# Design review: a minibinder against a Phenylobacterium SRPBCC domain-containing protein

Target sequence: MRGVLLAAALFVAAPAVAEPAGTRGFEISGVVPAPPAKVFAVFTTPGGWKRLGVPFASVDFRLGGTIETNYDASAHVGQADNIKNQIVAFIPGRMLALRNIQAPPSFPYPKEFAATATVFEFRPAGAYATRVVVSGVGYGDGPAYDWLLDKFKQGDAWTLKALADSFAGKAQAPAATAPKFAKPAQP

Starting binder sequence: MSLKEILEKIEEIRRKNFPKPGGENAEVSFVIVDDDGKILAAFFAPPWLLRFIERRLKEEEEEE

Co-folded model of the target and the binder:
């Protein structure tokens, strides 16, 4: 379909305290036996997060909207120990970028946590499969970022496995998701 | 609209708005829509993240 494209760009000066972008990150990928639109929907609907074993999820799917998650099924929106991620970019069915904006009070390194972003790509891999690529970006130097990079890479690897297993019909352990979306999975 | 065409629009928007005061840490907000008002792409991100996303999607497009 040919169409008239409307674009509105707003340049907003960041506050003087904005953190410089770190140069470190990670990239992992896996093949999920579902079409890209279905895989994209996992991250953009509450039911999708439950598919991944996250008992509580609230999704405000819009630019700047918040995804709130918790391992506690009795959690509610706005709870201080929820993990919150803000939707900072998307191309429907192809890409989703999230920024961490809240960790539970017991979580270490909240400033470093908020300085990173996670980028999901949903690359077609034939008619019935998707290569999901997860990139962690914005990691600076030092022990806090070393810890975060290690834990989030592990958590995202668990998320990719949970995602693939859910579409393959395999049973999943509760809380088999990345630490930045819920408590780390326990075997 | 193809991913290539979307990326060309994103690049045009980025070039017009960078380097502006606020530089690499200033957030850029834009939405690209089709004739029906469907969102084709949406960004509320600093330029370094926008450029990362652009590079990643261009690499996918070139592999096709």
């Amino acid at each position: 379909m040919r169409g008239v494209l409307l674009a509105a760009a707003l340049f907003v000066a960041a506050p003087a305290v904005a953190e410089p972008a770190g140069t470190r990150g990670f990239e992992i990928s896996g093949v999920v036996p579902a079409p890209p639109a279905k895989v994209f929907a996992v991250f953009t609907t509450p039911g999708g997060w439950k598919r991944l074993g996250v008992p509580f999820a609230s999704v405000d799917f819009r630019l700047g909207g918040t995804i709130e998650t918790n391992y506690d099924a009795s959690a509610h929106v706005g709870q201080a120990d929820n993990i919150k991620n803000q939707i900072v970019a998307f191309i429907p069915g192809r890409m989703l970028a999230l920024r961490n904006i809240q960790a539970p009070p017991s979580f270490p390194y909240p400033k470093e946590f908020a300085a990173t972003a996670t980028v999901f790509e949903f690359r077609p891999a034939g008619a019935y499969a998707t290569r999901v690529v997860v990139s962690g970006v914005g990691y600076g130097d030092g022990p806090a970022y070393d810890w975060l990079l290690d834990k989030f890479k592990q958590g995202d690897a668990w998320t990719l496995k949970a995602l693939a297993d859910s579409f393959a019909g395999k049973a999943q352990a509760p809380a088999a998701t990345a630490p930045k979306f819920a408590k780390p999975a326990q075997p | 609209m193809s991913l290539k065409e979307i990326l060309e629009k994103i690049e045009e928007i980025r070039r017009k708005n960078f380097p502006k005061p606020g530089g690499e840490n200033a957030e850029v907000s834009f939405v690209i829509v089709d004739d029906d008002g469907k969102i084709l792409a949406a960004f509320f991100a600093p330029p370094w993240l926008l450029r990362f996303i652009e590079r990643r999607l261009k690499e996918e497009e070139e592999e096709e």

The site on this SRPBCC domain-containing protein consists mostly of β-strands. The 64-residue binder pairs its second strand with the backbone of target V88 and F90. Its second helix crosses nonpolar target M95, V119 and V137 and reaches charged target E27, R94, E121 and R123. Its first helix and first strand begin in contact with the target's N-terminal segment.

All structures and effects here come from computing and comparing models, and none is measured. Changes are always in the binder, and each variant is compared with the working design, the best so far.

## The paired strand and its surroundings

The first variant combines A26Q, A42Q, I53V and E63R. Beforehand, A26 grazes target V12 and A14, A42 sits against target L63 and F90, I53 rests on target M95 and V119, and E63 forms a salt bridge with target R123. Predicted binding is sharply reduced, and the starting design stays. Q42 adds a hydrogen bond to the backbone of target L63, but R63 faces a like charge in target R123, and binder E60 loses its bridge to target R94. Charge repulsion plausibly contributes.

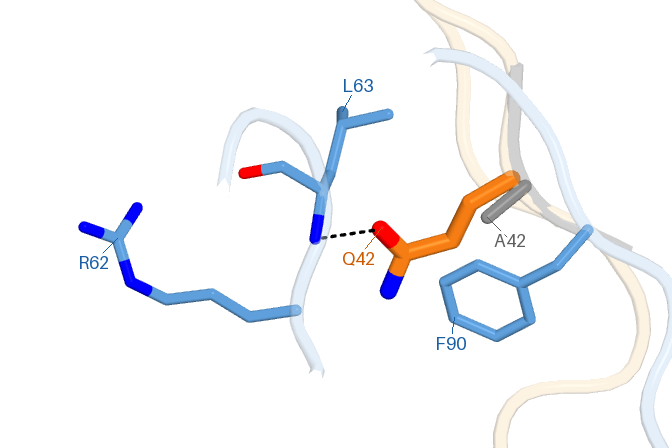
A42Q beside target R62, L63 and F90, with the old side chain gray, the new one orange and target residues blue. These views use one predicted model apiece and draw its polar contacts as dashes; the discussion ignores those that don't recur across predictions.

E27I and V33R replace a loop glutamate bridged to target R99 and a valine that touches target L6 and bonds to its backbone. This variant ranks higher and becomes the working design. I27 only brushes target F11, V12 and A13, as R33 does target L5, so the contacts do not explain the gain.

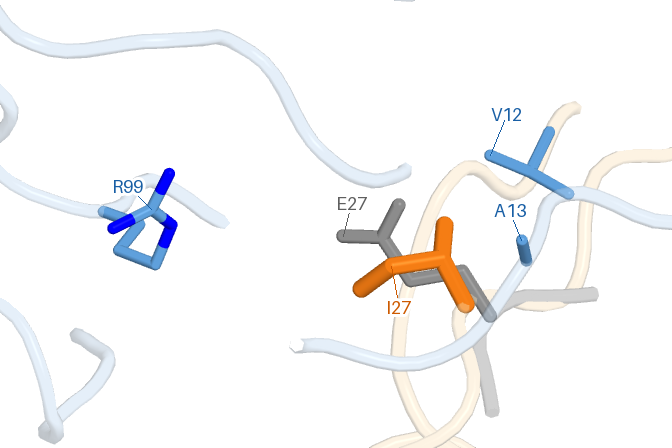
E27I with target V12, A13 and R99.

## The helices and the charged patch

Next come E5D, I6N, N25F and R56K. E5 has no lasting contact, I6 grazes target I91, and N25 grazes target A14, A18 and E19. R56 bridges target E27 and E121 and hydrogen-bonds to target S135. Predicted affinity is lower, and the changes are dropped. K56 keeps the bridge to target E27 but loses the other bridge and the hydrogen bond, suggesting that arginine's broad guanidinium group reaches partners lysine cannot.

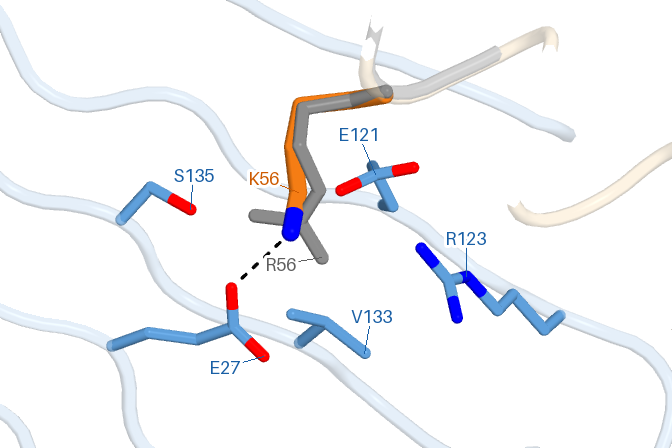
R56K among target E27, E121, R123, V133 and S135.

Another variant carries I13K, L40A, F44L and E60M. I13 lightly touches target A7, and L40 target I91 and P92. F44 lies against target L63, Q86 and V88, while E60 bridges target R94 close to the negative target E121. The set is predicted to stabilize the complex and is carried forward. In a shifted pose, L44 preserves the strand pairing, M60 lies along target R94, E121 and R123, and binder A41 and L57 meet target I91. Methionine may help by packing here without charge repulsion, though its effect is not isolated.

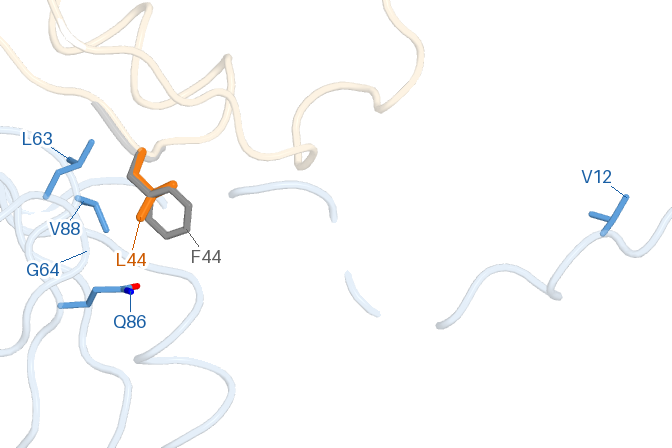
F44L with target V12, L63, G64, Q86 and V88.

L44I, W48N, F52L and R56N alter the paired strand and second helix. L44 contacts target L63 and V88, W48 covers target A21, V137 and G138, F52 covers target V119, S135 and V137, and R56 bridges target E27 and E121. The variant ranks far lower and is set aside. The pose moves and I44 keeps the strand contacts, but N48 packs only against target P20, L52 only against target V137, and N56 forms no salt bridge. The smaller helix side chains probably leave too much of the sheet uncovered.

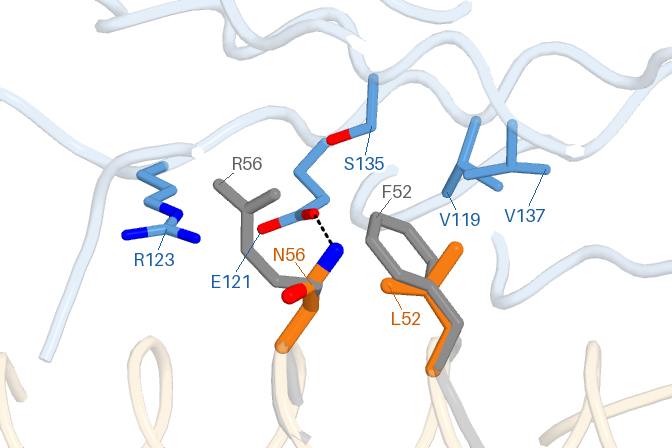
R56N and F52L near target V119, E121, R123, S135 and V137, with the old binder overlaid on the new pose.

## Around target L63, F90 and I91

L3A, A42D, F43Y and E63M replace residues that touch, respectively, target R94, target L63 and F90, target A89, and target R123 and R131. Together they are expected to reduce affinity greatly, and none is kept. The binder shifts. D42 and Y43 retain their neighbors, but A3 loosens from target R94 and M63 loses the salt bridges. Those losses, or a carboxylate against nonpolar side chains, could account for the drop.

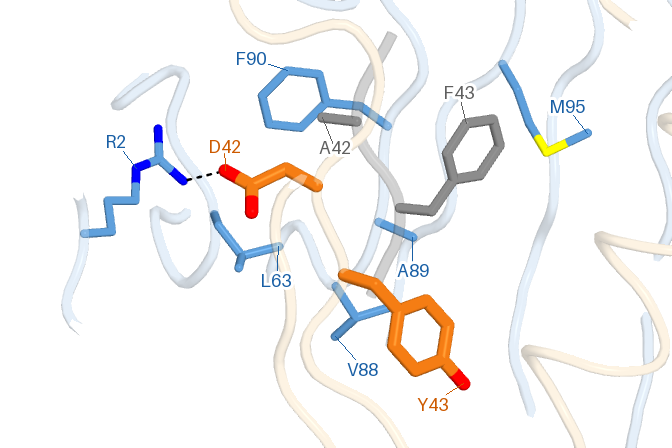
A42D and F43Y with target R2, L63, V88, A89, F90 and M95.

A42Q returns alongside F30A, I39V and E64D. F30 skims target L63, I39 and A42 rest on target F90, and E64 bridges target R94. Predicted binding is reduced, so the working design stands. The new residues keep these partners, yet binder A41 stops packing against target I91, and binder L44 against target V88. The strand may be seated less snugly.

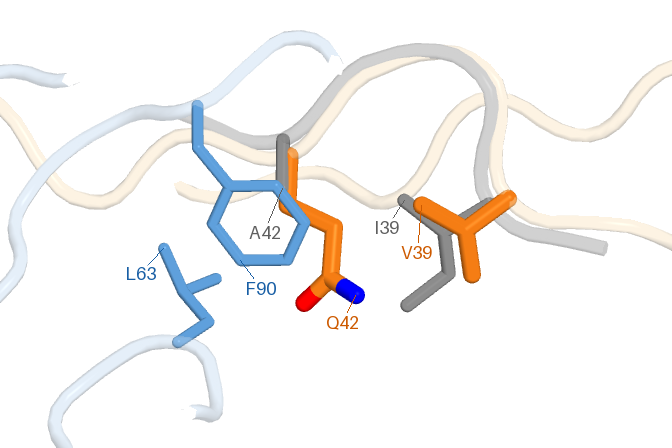
A42Q and I39V beside target L63 and F90.

N17L and S29E change a helix residue with no stable contact and a serine at the fringe of target L63. Predicted binding is essentially unchanged, and the pair is not adopted. L17 stays clear of the target and E29 remains marginal, consistent with peripheral positions.

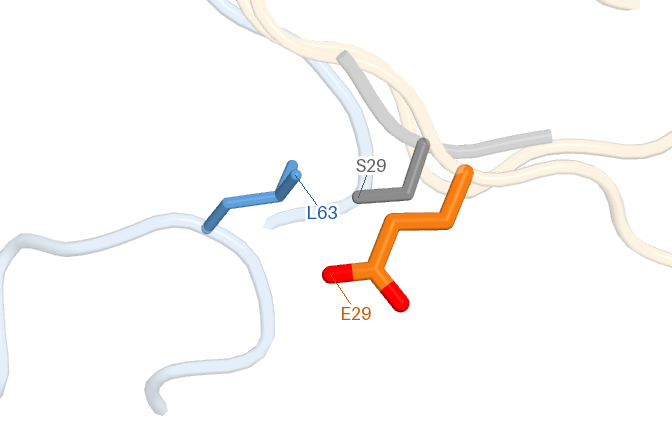
S29E near target L63.

In the variant with N25L and A42M, the old asparagine brushes target P20 and A21, and the alanine sits against target L63 and F90. It ranks lower and is discarded. L25 grazes target V17, while M42 keeps alanine's contacts without adding any. Variants with glutamine, aspartate or methionine at binder position 42 all lose ground, hinting that a small residue fits best, although each carries other changes.

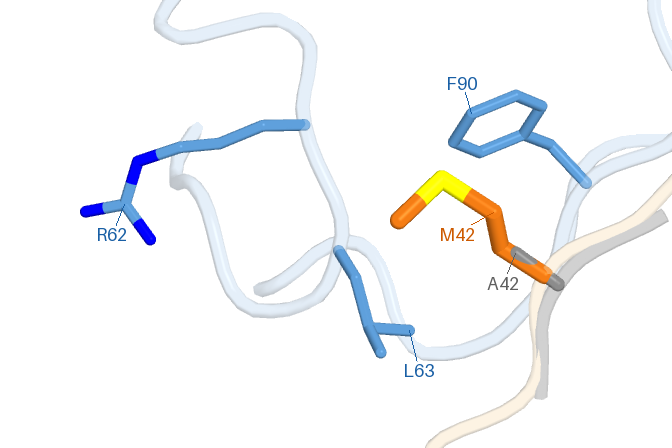
A42M with target R62, L63 and F90.

V28A and A41G shorten a valine with no steady target partner and an alanine lying against target I91. Predicted affinity is higher, and both enter the working design. G41 only skims target F90, I91 and P92, but the pose adjusts so that binder F43 reaches target I91 and binder L57 reaches target M95. Removing the methyl group may let these neighbors settle closer, though V28A could also contribute.

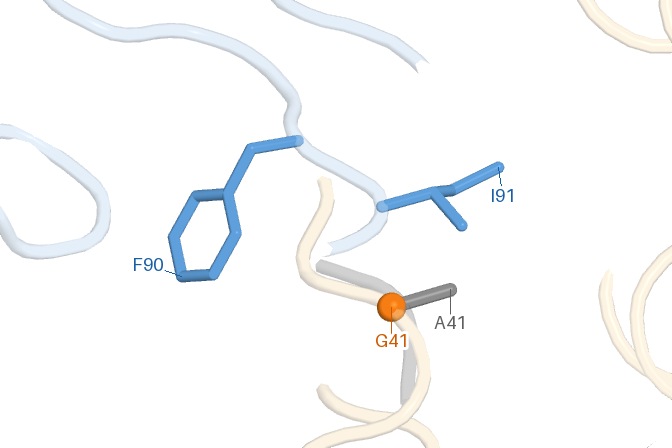
A41G beside target F90 and I91.

## The first strand, first helix and their neighbors

S29E and F30I change adjacent residues that both graze target L63. The pair is predicted to destabilize the complex and is left out. E29 now packs against target L63, while I30 stays marginal. The contacts offer no clear cause, though F30 may support the binder's own fold.

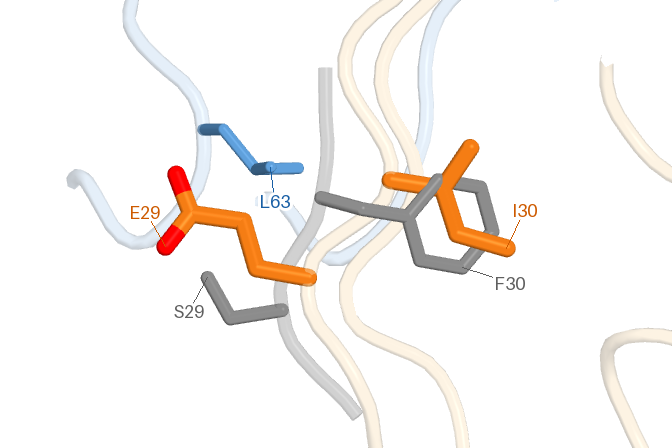
S29E and F30I near target L63.

S29E is then paired with F18L, in a loop position without a lasting contact; S29 again starts at the edge of target L63. Predicted affinity falls, and neither is retained. L18 and E29 gain no contacts, and binder L57 loses target M95, suggesting an indirect effect.

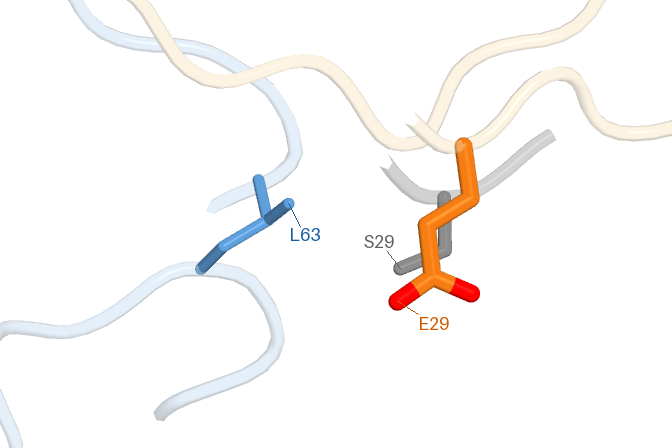
S29E and target L63.

N17L and K20E replace residues that make no steady contact with the target. The variant ranks about level, leaving the working design in place. The pose shifts and L17 meets target L10, but this contact with the N-terminal segment brings no evident net benefit.

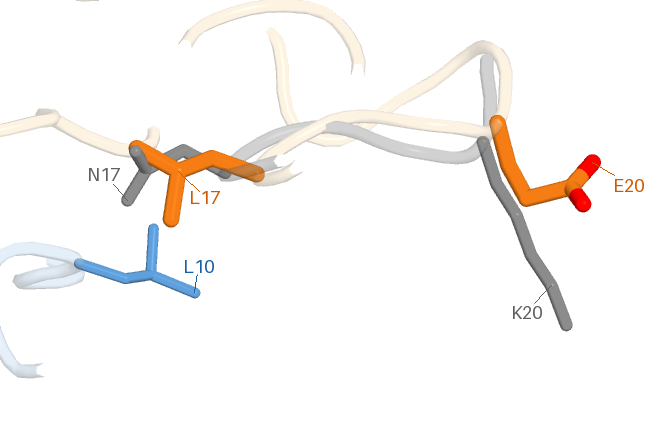
N17L and K20E with target L10, the old binder superimposed on the new pose.

With R15K and S29E, the original arginine has no stable target partner and the serine skims target L63. Predicted affinity is about the same, and the changes are not taken up. The contacts are also as before. Since S29E appears in both neutral and lower-ranking variants, its companions F30I and F18L are the likelier causes of those declines.

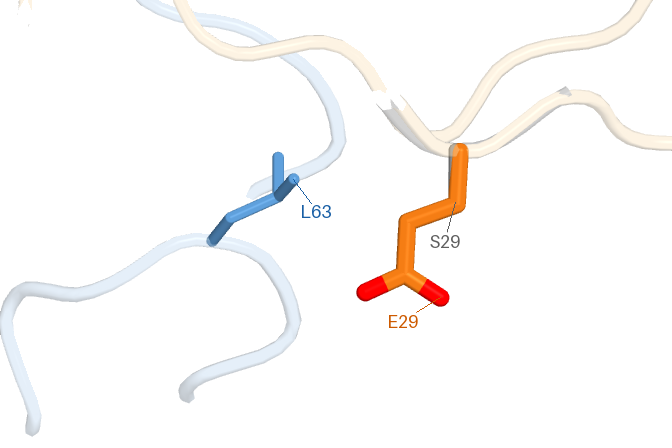
S29E alongside target L63.

I6T and G41N alter an isoleucine packed against target I91 and the glycine next to target F90, I91 and P92. Predicted binding is greatly reduced, and both are rejected. T6 barely reaches target I91, N41 now presses on it, and binder M60 loses target R94. Asparagine may crowd the strand while threonine gives up nonpolar contact, but the effects cannot be separated.

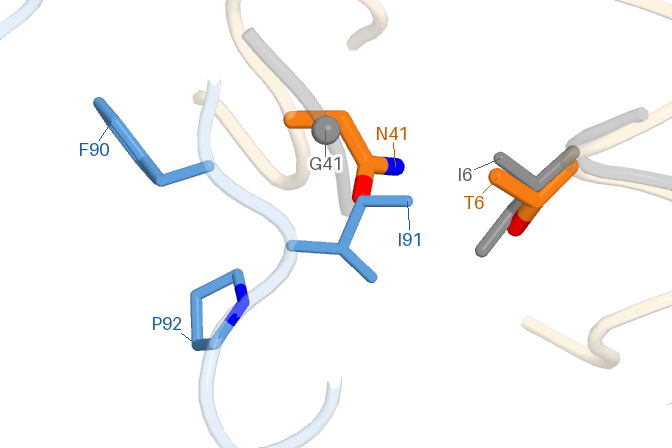
G41N and I6T with target F90, I91 and P92.

## The whole interface

The best design carries I13K, E27I, V28A, V33R, L40A, A41G, F44L and E60M. It ranks far above the start, and its interface is predicted with confidence.

Final binder sequence: MSLKEILEKIEEKRRKNFPKPGGENAIASFVIRDDDGKIAGAFLAPPWLLRFIERRLKEMEEEE

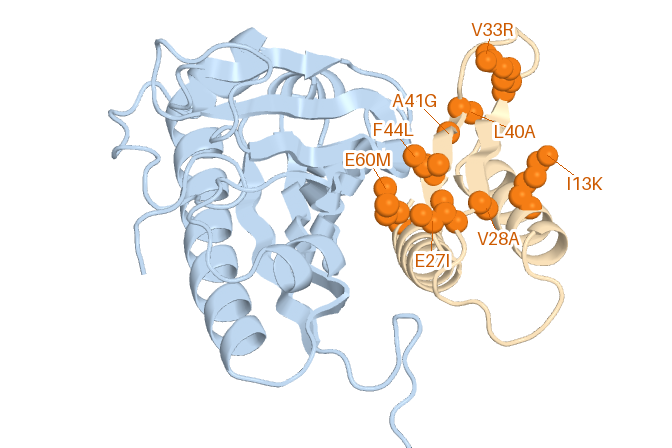
The final complex, with the target pale blue, the binder pale orange and side chains that differ from the start as orange spheres.

The predictions favor a binder strand whose positions 42 and 44 pair with the backbone of target F90 and V88. Small residues suit binder positions 41 and 42, while nonpolar I6, I39, F43 and L44 cover target L63 and V88 through I91. On the binder's second helix, the models favor aromatic W48 and F52 over target V137, and aliphatic L49, I53 and L57 against target A117, M95 and I91. At the charged patch they favor binder R56 for target E27, E121 and S135, uncharged M60, and acidic E63 and E64 facing target R123 and R94.

Because every variant combines changes, these preferences are inferences. The predictions argue against enlarging binder positions 41 and 42, shrinking the helix aromatics, replacing R56, making position 6 polar, or removing the negative charge at position 63.